# Mutating a minibinder against an Aminobacter sigma factor

The target is an RNA polymerase sigma-70 factor (ECF subfamily) from an unclassified Aminobacter.

Target sequence: MEEIEDANLVLARNGDRSAFARLVEMHYEMFFRVAHRHLGNRADAEDVAQEVCVRLGRSIRTFRGECSLASWLYRLVINAACDHQRKAMRGRQLSEAVSAEHTISAGQNSDGDDEAADRLWEAVRMLPDKTRQAVVLVYSEGLSHLKAAEALECSETTVSWHIHDAKKKLRVLLAEPESATYAR

Starting binder: DELLKRLKAAAKRSLDEFIELVKEYLAEEEDKAYAEGLNKIVDEIAKNRKSKDVKLAIKLLIDIIDDEPDQ

Modelled complex:
């Protein structure tokens, strides 16, 4: 119920640590899940989820209620995941400039199949950023196109276009032998 | 329309029924490379049937299969 979450939000904004802990407990699984969908490994997703908790603690005073708490939290997670990727890419580019190394496999799933449909979610990760974000919110988080549009700060029509485009691209990506048949 | 309803119902009742129905559908699919890619995903689902991630993958998979022009 939104009224219970609003009460915890008000208390947490005033420094109530128990209310803040309840907000974190209510949403931590979502932080991890969304980050994992974007990043593809558990260690990075845990780092991002923890970073989101830190950012939430700092930013909760600046949340003015112009959107739902859920939409604001999704933005926080998406932004933290993007920052994490950019920081990792900056480190590789700096190393590449010095050593001219080929770290081709550094951005893949590291150890093995951790997800039930890993090939499907790997294909989702190959989508353009905005399209991937829409797919994750609609299919992994179960949001309507309207709610996903609120979180992504775009129109519902834009989300619907991204979902349609994603299905077309996924049909192509799933047919490509390069990602699915590489192991043999 | 009836295929979509059957896929959703099978997914709720029995994962084995869902898998079998999808494979029968893919046997008639003209795009061989696409059918092979989807069969690999269905095989992954069959191997990891207890994961909570299976439910989310099934929902997306059904919508990819039901690729009708949207209004």
């Amino acid at each position: 119920m939104e009224e219970i979450e609003d009460a915890n939000l008000v208390l947490a904004r005033n420094g109530d640590r128990s209310a803040f802990a309840r907000l974190v407990e209510m949403h931590y699984e979502m932080f991890f899940r969304v980050a994992h969908r974007h990043l593809g490994n558990r260690a990075d997703a845990e780092d991002v989820a923890q970073e989101v908790c830190v950012r939430l603690g700092r930013s909760i005073r600046t949340f003015r209620g112009e959107c739902s708490l859920a939409s604001w939290l999704y933005r926080l997670v998406i932004n933290a995941a993007c920052d994490h990727q950019r920081k990792a890419m900056r480190g590789r580019q700096l190393s590449e400039a010095v050593s001219a190394e080929h770290t081709i496999s550094a951005g893949q799933n590291s150890d093995g199949d951790d997800e039930a449909a890993d090939r499907l979610w790997e294909a989702v990760r190959m989508l353009p950023d905005k399209t991937r974000q829409a797919v994750v919110l609609v299919y992994s988080e179960g949001l309507s196109h309207l709610k996903a549009a609120e979180a992504l700060e775009c129109s519902e029509t834009t989300v619907s276009w991204h979902i349609h485009d994603a299905k077309k691209k996924l049909r192509v990506l799933l047919a490509e032998p390069e990602s699915a048949t590489y192991a043999r | 329309d009836e295929l979509l309803k059957r896929l959703k119902a099978a997914a709720k009742r029995s994962l084995d029924e869902f898998i079998e129905l999808v494979k029968e559908y893919l046997a008639e699919e003209e795009d061989k490379a696409y059918a092979e890619g989807l069969n690999k995903i269905v095989d992954e689902i069959a191997k990891n049937r207890k994961s909570k991630d299976v439910k989310l993958a099934i929902k997306l998979l059904i919508d990819i299969i039901d690729d009708e022009p949207d209004q």

All structures and changes in binding described here are computed predictions, not measurements.

## 1. Leu60Ala

Here Leu60Ala is examined. Leu60, in the binder's fourth helix, rests against the target's Leu120, Tyr139 and Leu170. Predicted binding is greatly diminished, and the starting design remains the parent. No reliable bound arrangement emerges, probably because a lone methyl group leaves this hydrophobic patch unfilled.

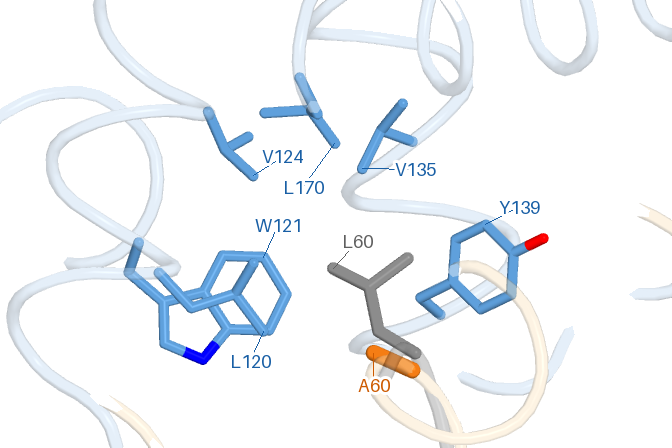
Leu60Ala beside target Leu120, Tyr139 and Leu170, with the old side chain gray, the new one orange and target residues blue. Throughout, dashed lines are the polar contacts of just the one model drawn; the text goes by what most predictions agree on, which may be fewer bonds.

## 2. Asp53Ile/Lys59Phe/Leu60Phe

This round alters Leu60 and two other residues of its helix. Asp53 forms a salt bridge with target Arg37 and a hydrogen bond to Trp121, while Lys59 lies against target Tyr139. The variant is predicted to be a far weaker binder than the parent. It cannot be placed with confidence. Isoleucine forfeits both polar bonds and Phe60 may crowd its site, but these effects cannot be separated.

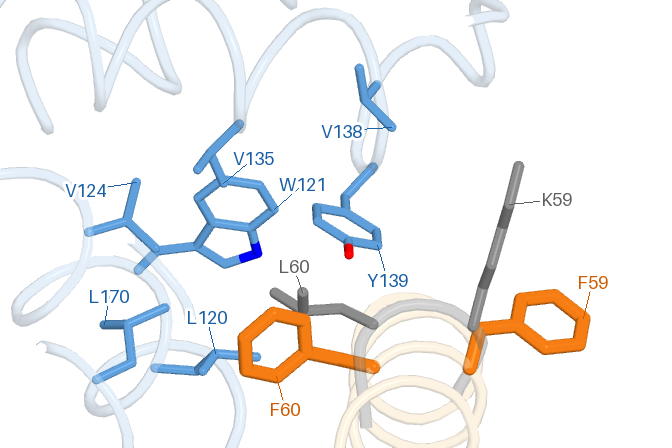
Leu60Phe and Lys59Phe near target Leu120, Tyr139 and Leu170.

## 3. Glu44Leu

Glu44, in the binder's third helix, touches target Ala117, hydrogen-bonds to the backbone of Asp118 and Arg119, and forms a salt bridge with Arg119. The change to leucine seems to hurt predicted binding badly. The complex is no longer well defined, plausibly because a hydrocarbon side chain cannot satisfy those backbone groups.

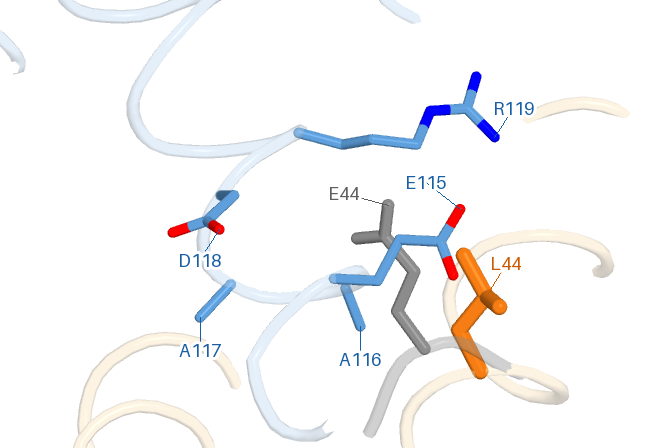
Glu44Leu beside target Ala117, Asp118 and Arg119.

## 4. Glu44Asp

Here Glu44Asp is examined, shortening the same side chain by one carbon while keeping its charge. Modelled binding is diminished. Asp44 bonds to the backbone of target Ala117 and Asp118 but loses Arg119 altogether, suggesting that reach matters and that charge alone is insufficient.

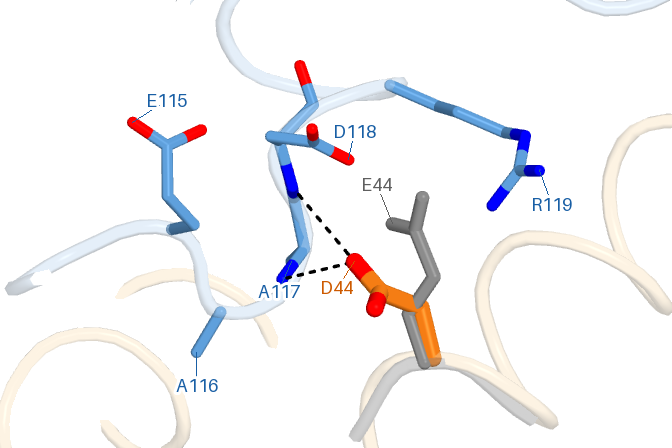
Glu44Asp beside target Ala117, Asp118 and Arg119.

## 5. Ala33Val/Ile41Leu/Ser51Ala

In the third helix, Ala33 meets target Ala175, and Ile41 sits against target Leu120 and Leu174. Ser51, in a binder loop, only grazes target Ala116. The variant is expected to bind far more weakly than the parent. No dependable complex is found. Leucine's different branching may fit poorly at position 41, although no mutation is tested alone.

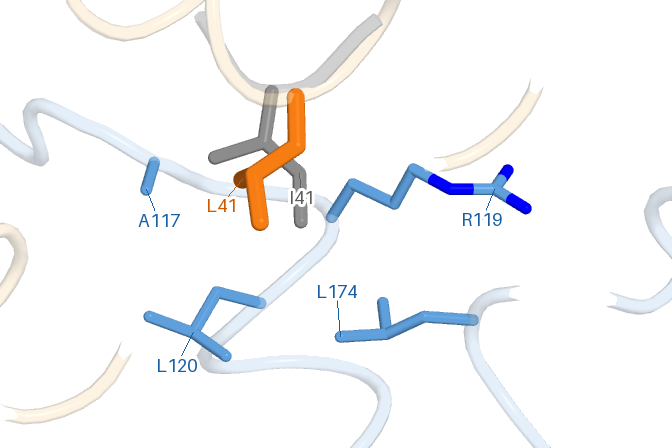
Ile41Leu near target Leu120 and Leu174.

## 6. Ile41Trp/Leu56His/Ala57Phe

Three rings replace Ile41, which touches the two target leucines; Leu56, which touches target Ser140; and Ala57, which brushes target Ala117, Leu120 and Trp121. The combination seems to hurt predicted binding.

Trp41 retains only Leu174, His56 bonds to the backbone of target Tyr139, and Phe57 leans on Leu120 and Trp121. However, the binder shifts: its Glu44 loses both backbone hydrogen bonds and its Leu60 leaves target Leu120. The added bulk probably displaces contacts worth more than those it creates.

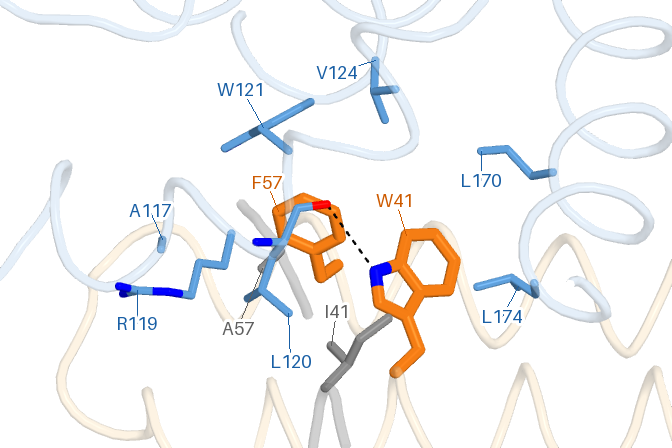
Ile41Trp and Ala57Phe near target Leu120, Trp121 and Leu174.

## 7. Ile64Phe

Here Ile64Phe is examined. Ile64, in the fourth helix, contacts target Leu170, and its backbone hydrogen-bonds to target Arg171. Computed binding is sharply diminished. The variant has no trustworthy placement, which suggests that a rigid aromatic ring is too large here, although it is also hydrophobic.

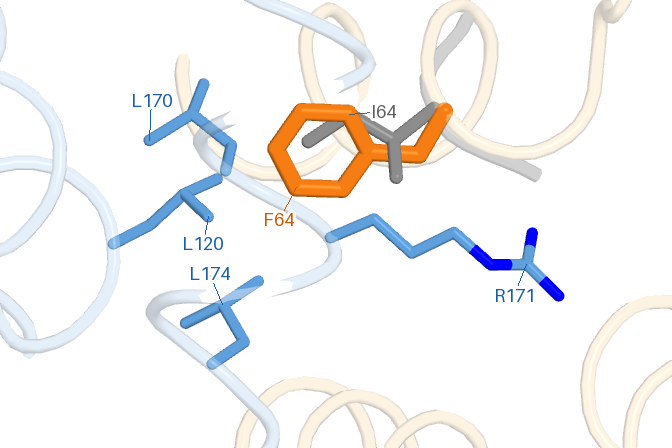
Ile64Phe near target Leu170, Arg171 and Leu174.

## 8. Ala33Val/Gly37Asn/Asp63Glu

The binder's Ala33 touches target Ala175, Gly37 skims target Leu174, and Asp63 hydrogen-bonds to target Tyr139. This variant is a weaker predicted binder than the parent.

Val33 additionally reaches target Glu176 and Pro177, and Asn37 bonds to the backbone of Leu174 and Glu176. Glu63 exchanges the Tyr139 hydrogen bond for a salt bridge with target Lys167. That exchange may be unfavorable, but the contacts, mostly gains, do not clearly explain the decline.

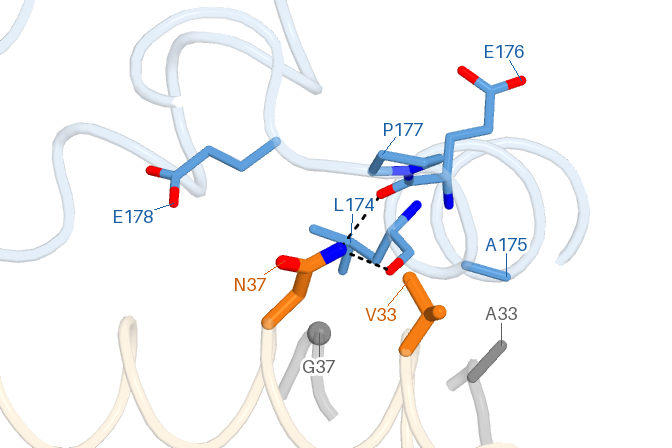
Ala33Val and Gly37Asn beside target Leu174, Ala175, Glu176 and Pro177.

## 9. Ala33Ser/Glu44Ser/Ile45Glu

These third-helix mutations replace Ala33 beside target Ala175, Glu44 at the backbone of target Asp118 and Arg119, and Ile45, which lightly touches target Ala117. Together they seem to hurt modelled binding severely. No convincing complex remains. Serine is probably too short for the role of Glu44, in keeping with round 4, though the other mutations may contribute.

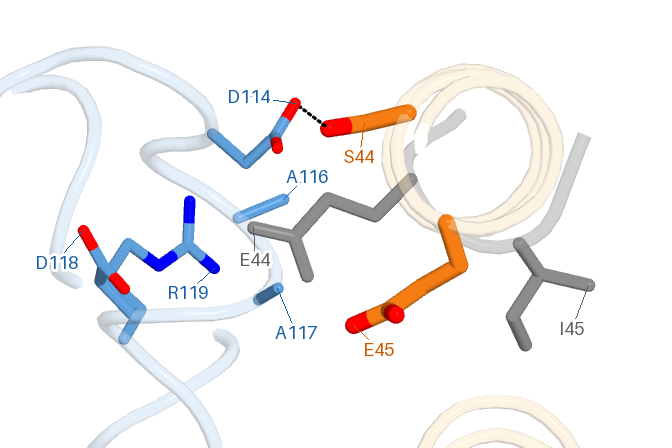
Glu44Ser and Ile45Glu near target Ala117, Asp118 and Arg119.

## 10. Leu56Ala

Here Leu56Ala is examined, trimming the fourth-helix side chain that lies against target Ser140. Predicted binding is enhanced, and this variant becomes the parent. Ala56 touches target Trp121 instead, and the binder's Leu60 now reaches that tryptophan too. Removing bulk may let the helix settle more snugly against the indole ring.

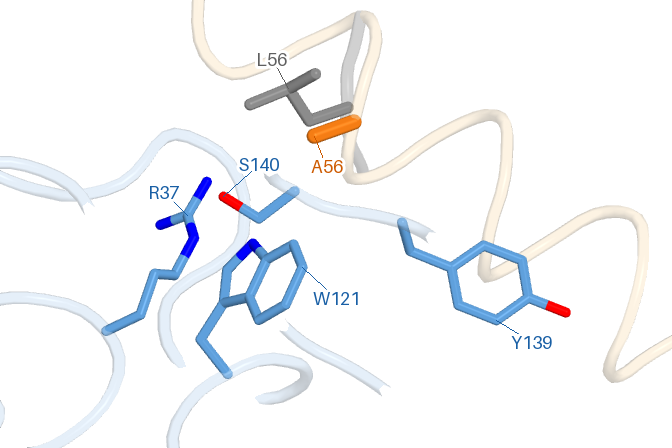
Leu56Ala near target Trp121, Tyr139 and Ser140.

## 11. Tyr34Phe

Tyr34, in the third helix, rests against target Arg171, and this mutation removes its hydroxyl. The variant is about equal to the parent in predicted binding and is not retained. Phe34 keeps Arg171 and adds target Leu174, while the binder's Glu29 pairs with Arg171 and its Leu61 meets target Leu120. The hydroxyl appears dispensable, and the extra contacts bring no evident benefit.

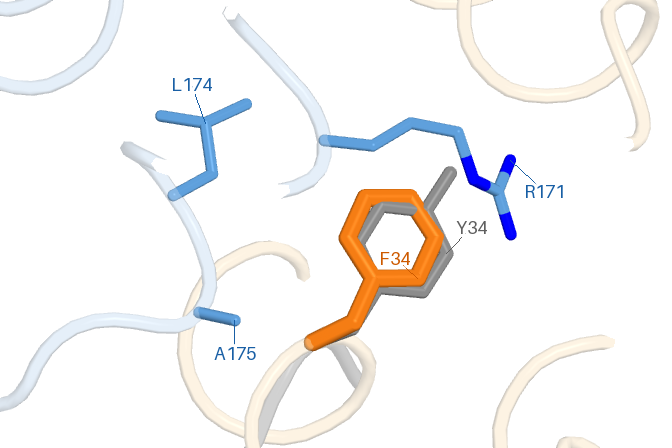
Tyr34Phe beside target Arg171 and Leu174.

## 12. Lys40Arg/Ile41Val/Glu44Gln

Lys40 lies against the like-charged target Arg119, and Ile41 touches target Leu120 and Leu174. Glu44 still bonds to the backbone of target Asp118 and Arg119, although without the salt bridge in this parent. The combination seems to do little to computed binding and is set aside.

Arg40 remains close to Arg119, and Val41 trades Leu174 for Arg119. Gln44 preserves both backbone bonds and adds another hydrogen bond to Asp118, suggesting that length and hydrogen bonding matter more than charge at position 44.

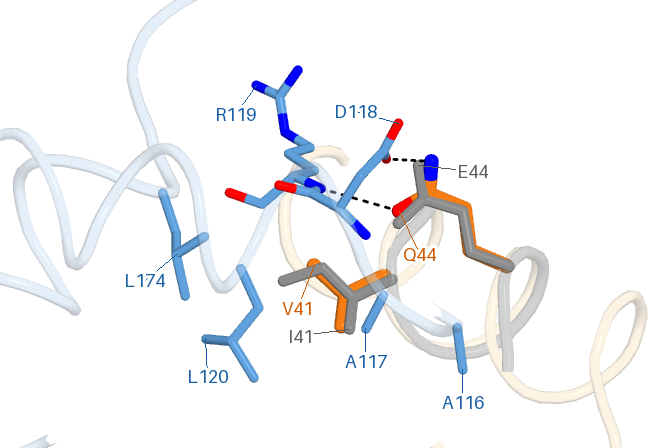
Glu44Gln and Ile41Val near target Asp118, Arg119, Leu120 and Leu174.

## 13. Ile41Val

Here Ile41Val is examined alone, removing one carbon from the side chain that meets target Leu120 and Leu174. Modelled binding is essentially unaffected, so the parent stands. Val41 again keeps Leu120 and exchanges Leu174 for Arg119. Valine shares isoleucine's branching next to the backbone, which may preserve the fit.

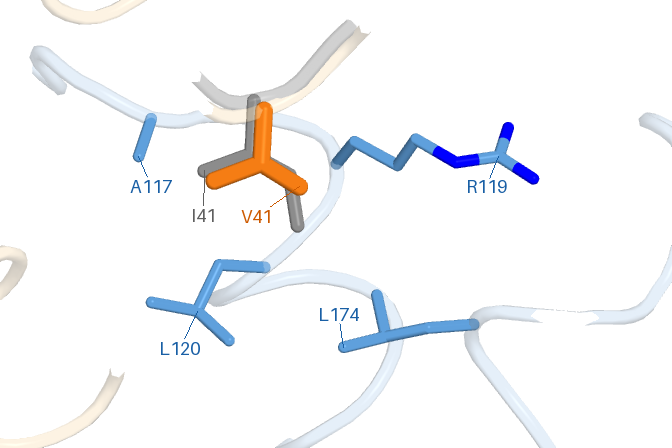
Ile41Val near target Arg119, Leu120 and Leu174.

## 14. Ala33Lys/Tyr34Phe/Gln71Glu

Ala33 and Tyr34 touch target Ala175 and Arg171, respectively, whereas the binder's terminal Gln71 has no lasting partner. The variant is predicted to bind much like the parent and is not adopted. Lys33 and Phe34 keep the same partners, and Glu71 stays free. Position 33 probably lies near the rim, where a long side chain can extend into solvent.

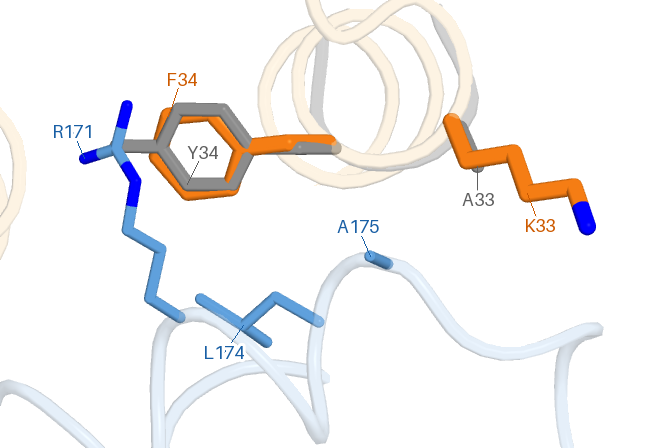
Tyr34Phe and Ala33Lys beside target Arg171, Leu174 and Ala175.

## 15. Glu44Gln/Leu60Val/Asp67Ser

In the parent, Glu44 holds the target backbone, Leu60 spans target Leu120, Trp121, Tyr139 and Leu170, and the loop residue Asp67 touches target Lys167. These changes seem to hurt predicted binding.

Gln44 keeps its backbone bonds and Ser67 gains hydrogen bonds to target Arg171. Val60, however, loses Trp121 and Leu170, and the binder's Asp53 loses a bond to the backbone of target Ala116. Since Gln44 is tolerated in round 12, the shortened Val60 is a likely, though unproven, cause.

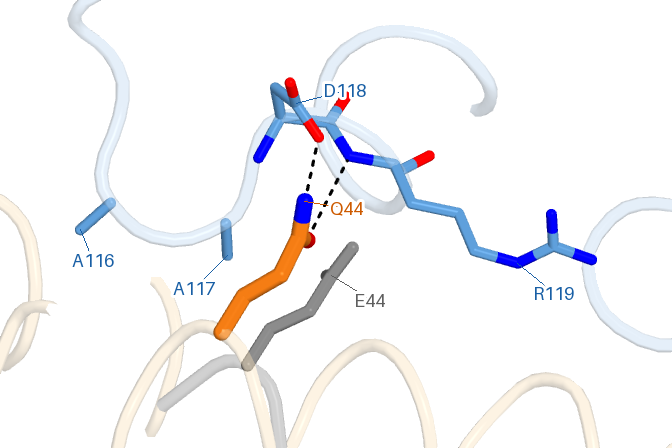
Glu44Gln beside target Ala117, Asp118 and Arg119.

## 16. Glu20Pro/Tyr34Phe/Asp66Glu

Here Glu20Pro/Tyr34Phe/Asp66Glu is examined. Tyr34 lies against target Arg171, while neither Glu20 in the second helix nor Asp66 in the fourth makes a persistent target contact. Computed binding is enhanced, and the variant becomes the parent.

Phe34 keeps Arg171, which the binder's Ile64 now also rests against, while Pro20 and Glu66 remain without partners. Tyr34Phe alone is neutral, so the others may act indirectly through the binder's conformation, but the contacts leave the gain largely unexplained.

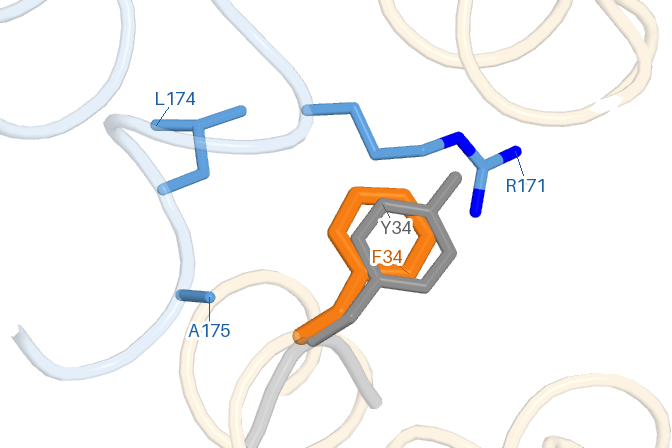
Tyr34Phe near target Arg171, Leu174 and Ala175.

## 17. Asp53Met/Leu60Gln/Ile64Arg

Asp53 bonds to target Arg37, Ala116 and Trp121, Leu60 fills the hydrophobic patch, and Ile64 meets target Leu170 and Arg171. The variant is expected to be a far weaker binder than the parent and is discarded. Its position on the target is uncertain. Removing a salt bridge, burying a polar amide and placing a positive charge beside Arg171 could each contribute.

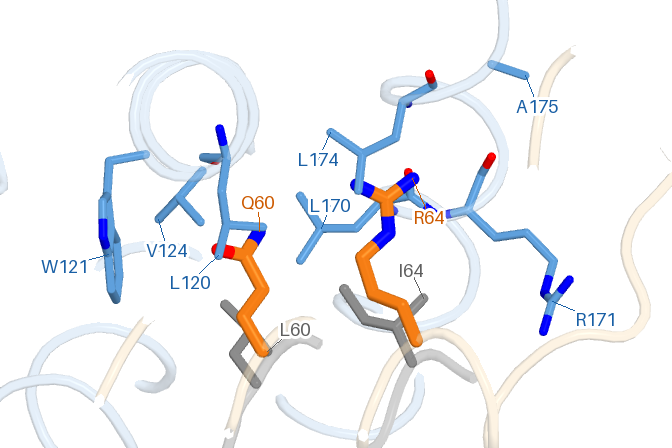
Leu60Gln and Ile64Arg, overlaid on the parent's bound position, near target Leu120, Leu170 and Arg171.

## What the predictions favor

The best design comes from round 16 and carries Glu20Pro/Tyr34Phe/Leu56Ala/Asp66Glu. It has a confidently modelled interface and is predicted to bind far better than the starting design.

Final binder: DELLKRLKAAAKRSLDEFIPLVKEYLAEEEDKAFAEGLNKIVDEIAKNRKSKDVKAAIKLLIDIIEDEPDQ

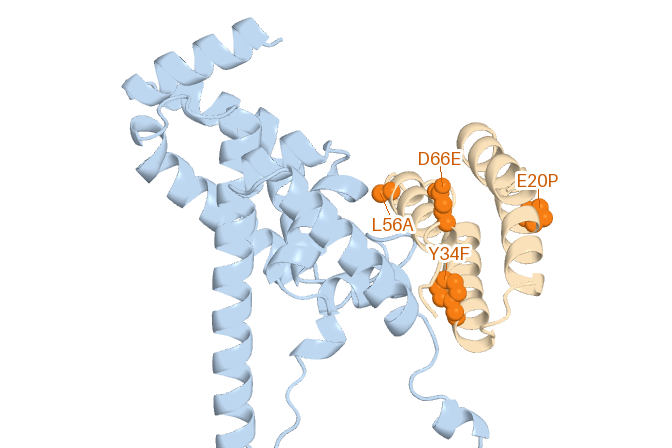
The final complex, with the target pale blue, the binder pale orange and side chains that differ from the start as orange spheres.

The predictions favor medium-sized aliphatic side chains against the target's Leu120, Trp121, Tyr139, Leu170 and Leu174: leucine at binder position 60, isoleucine at 64, and isoleucine or valine at 41. Alanine is preferred to leucine at 56, beside target Trp121. Either tyrosine or phenylalanine serves at 34, against target Arg171.

Around this core, binder position 44 needs the reach and hydrogen bonding of glutamate or glutamine to engage the backbone of target Asp118 and Arg119. Asp53, paired with target Arg37, and Asp63, bonded to target Tyr139, are best retained, although neither is mutated alone.

The predictions disfavor shrinking Leu60, placing a ring at 64, and making position 44 shorter or nonpolar. Combinations that put aromatic bulk or polar groups into the core also fare poorly, and additional contacts do not in themselves improve predicted binding.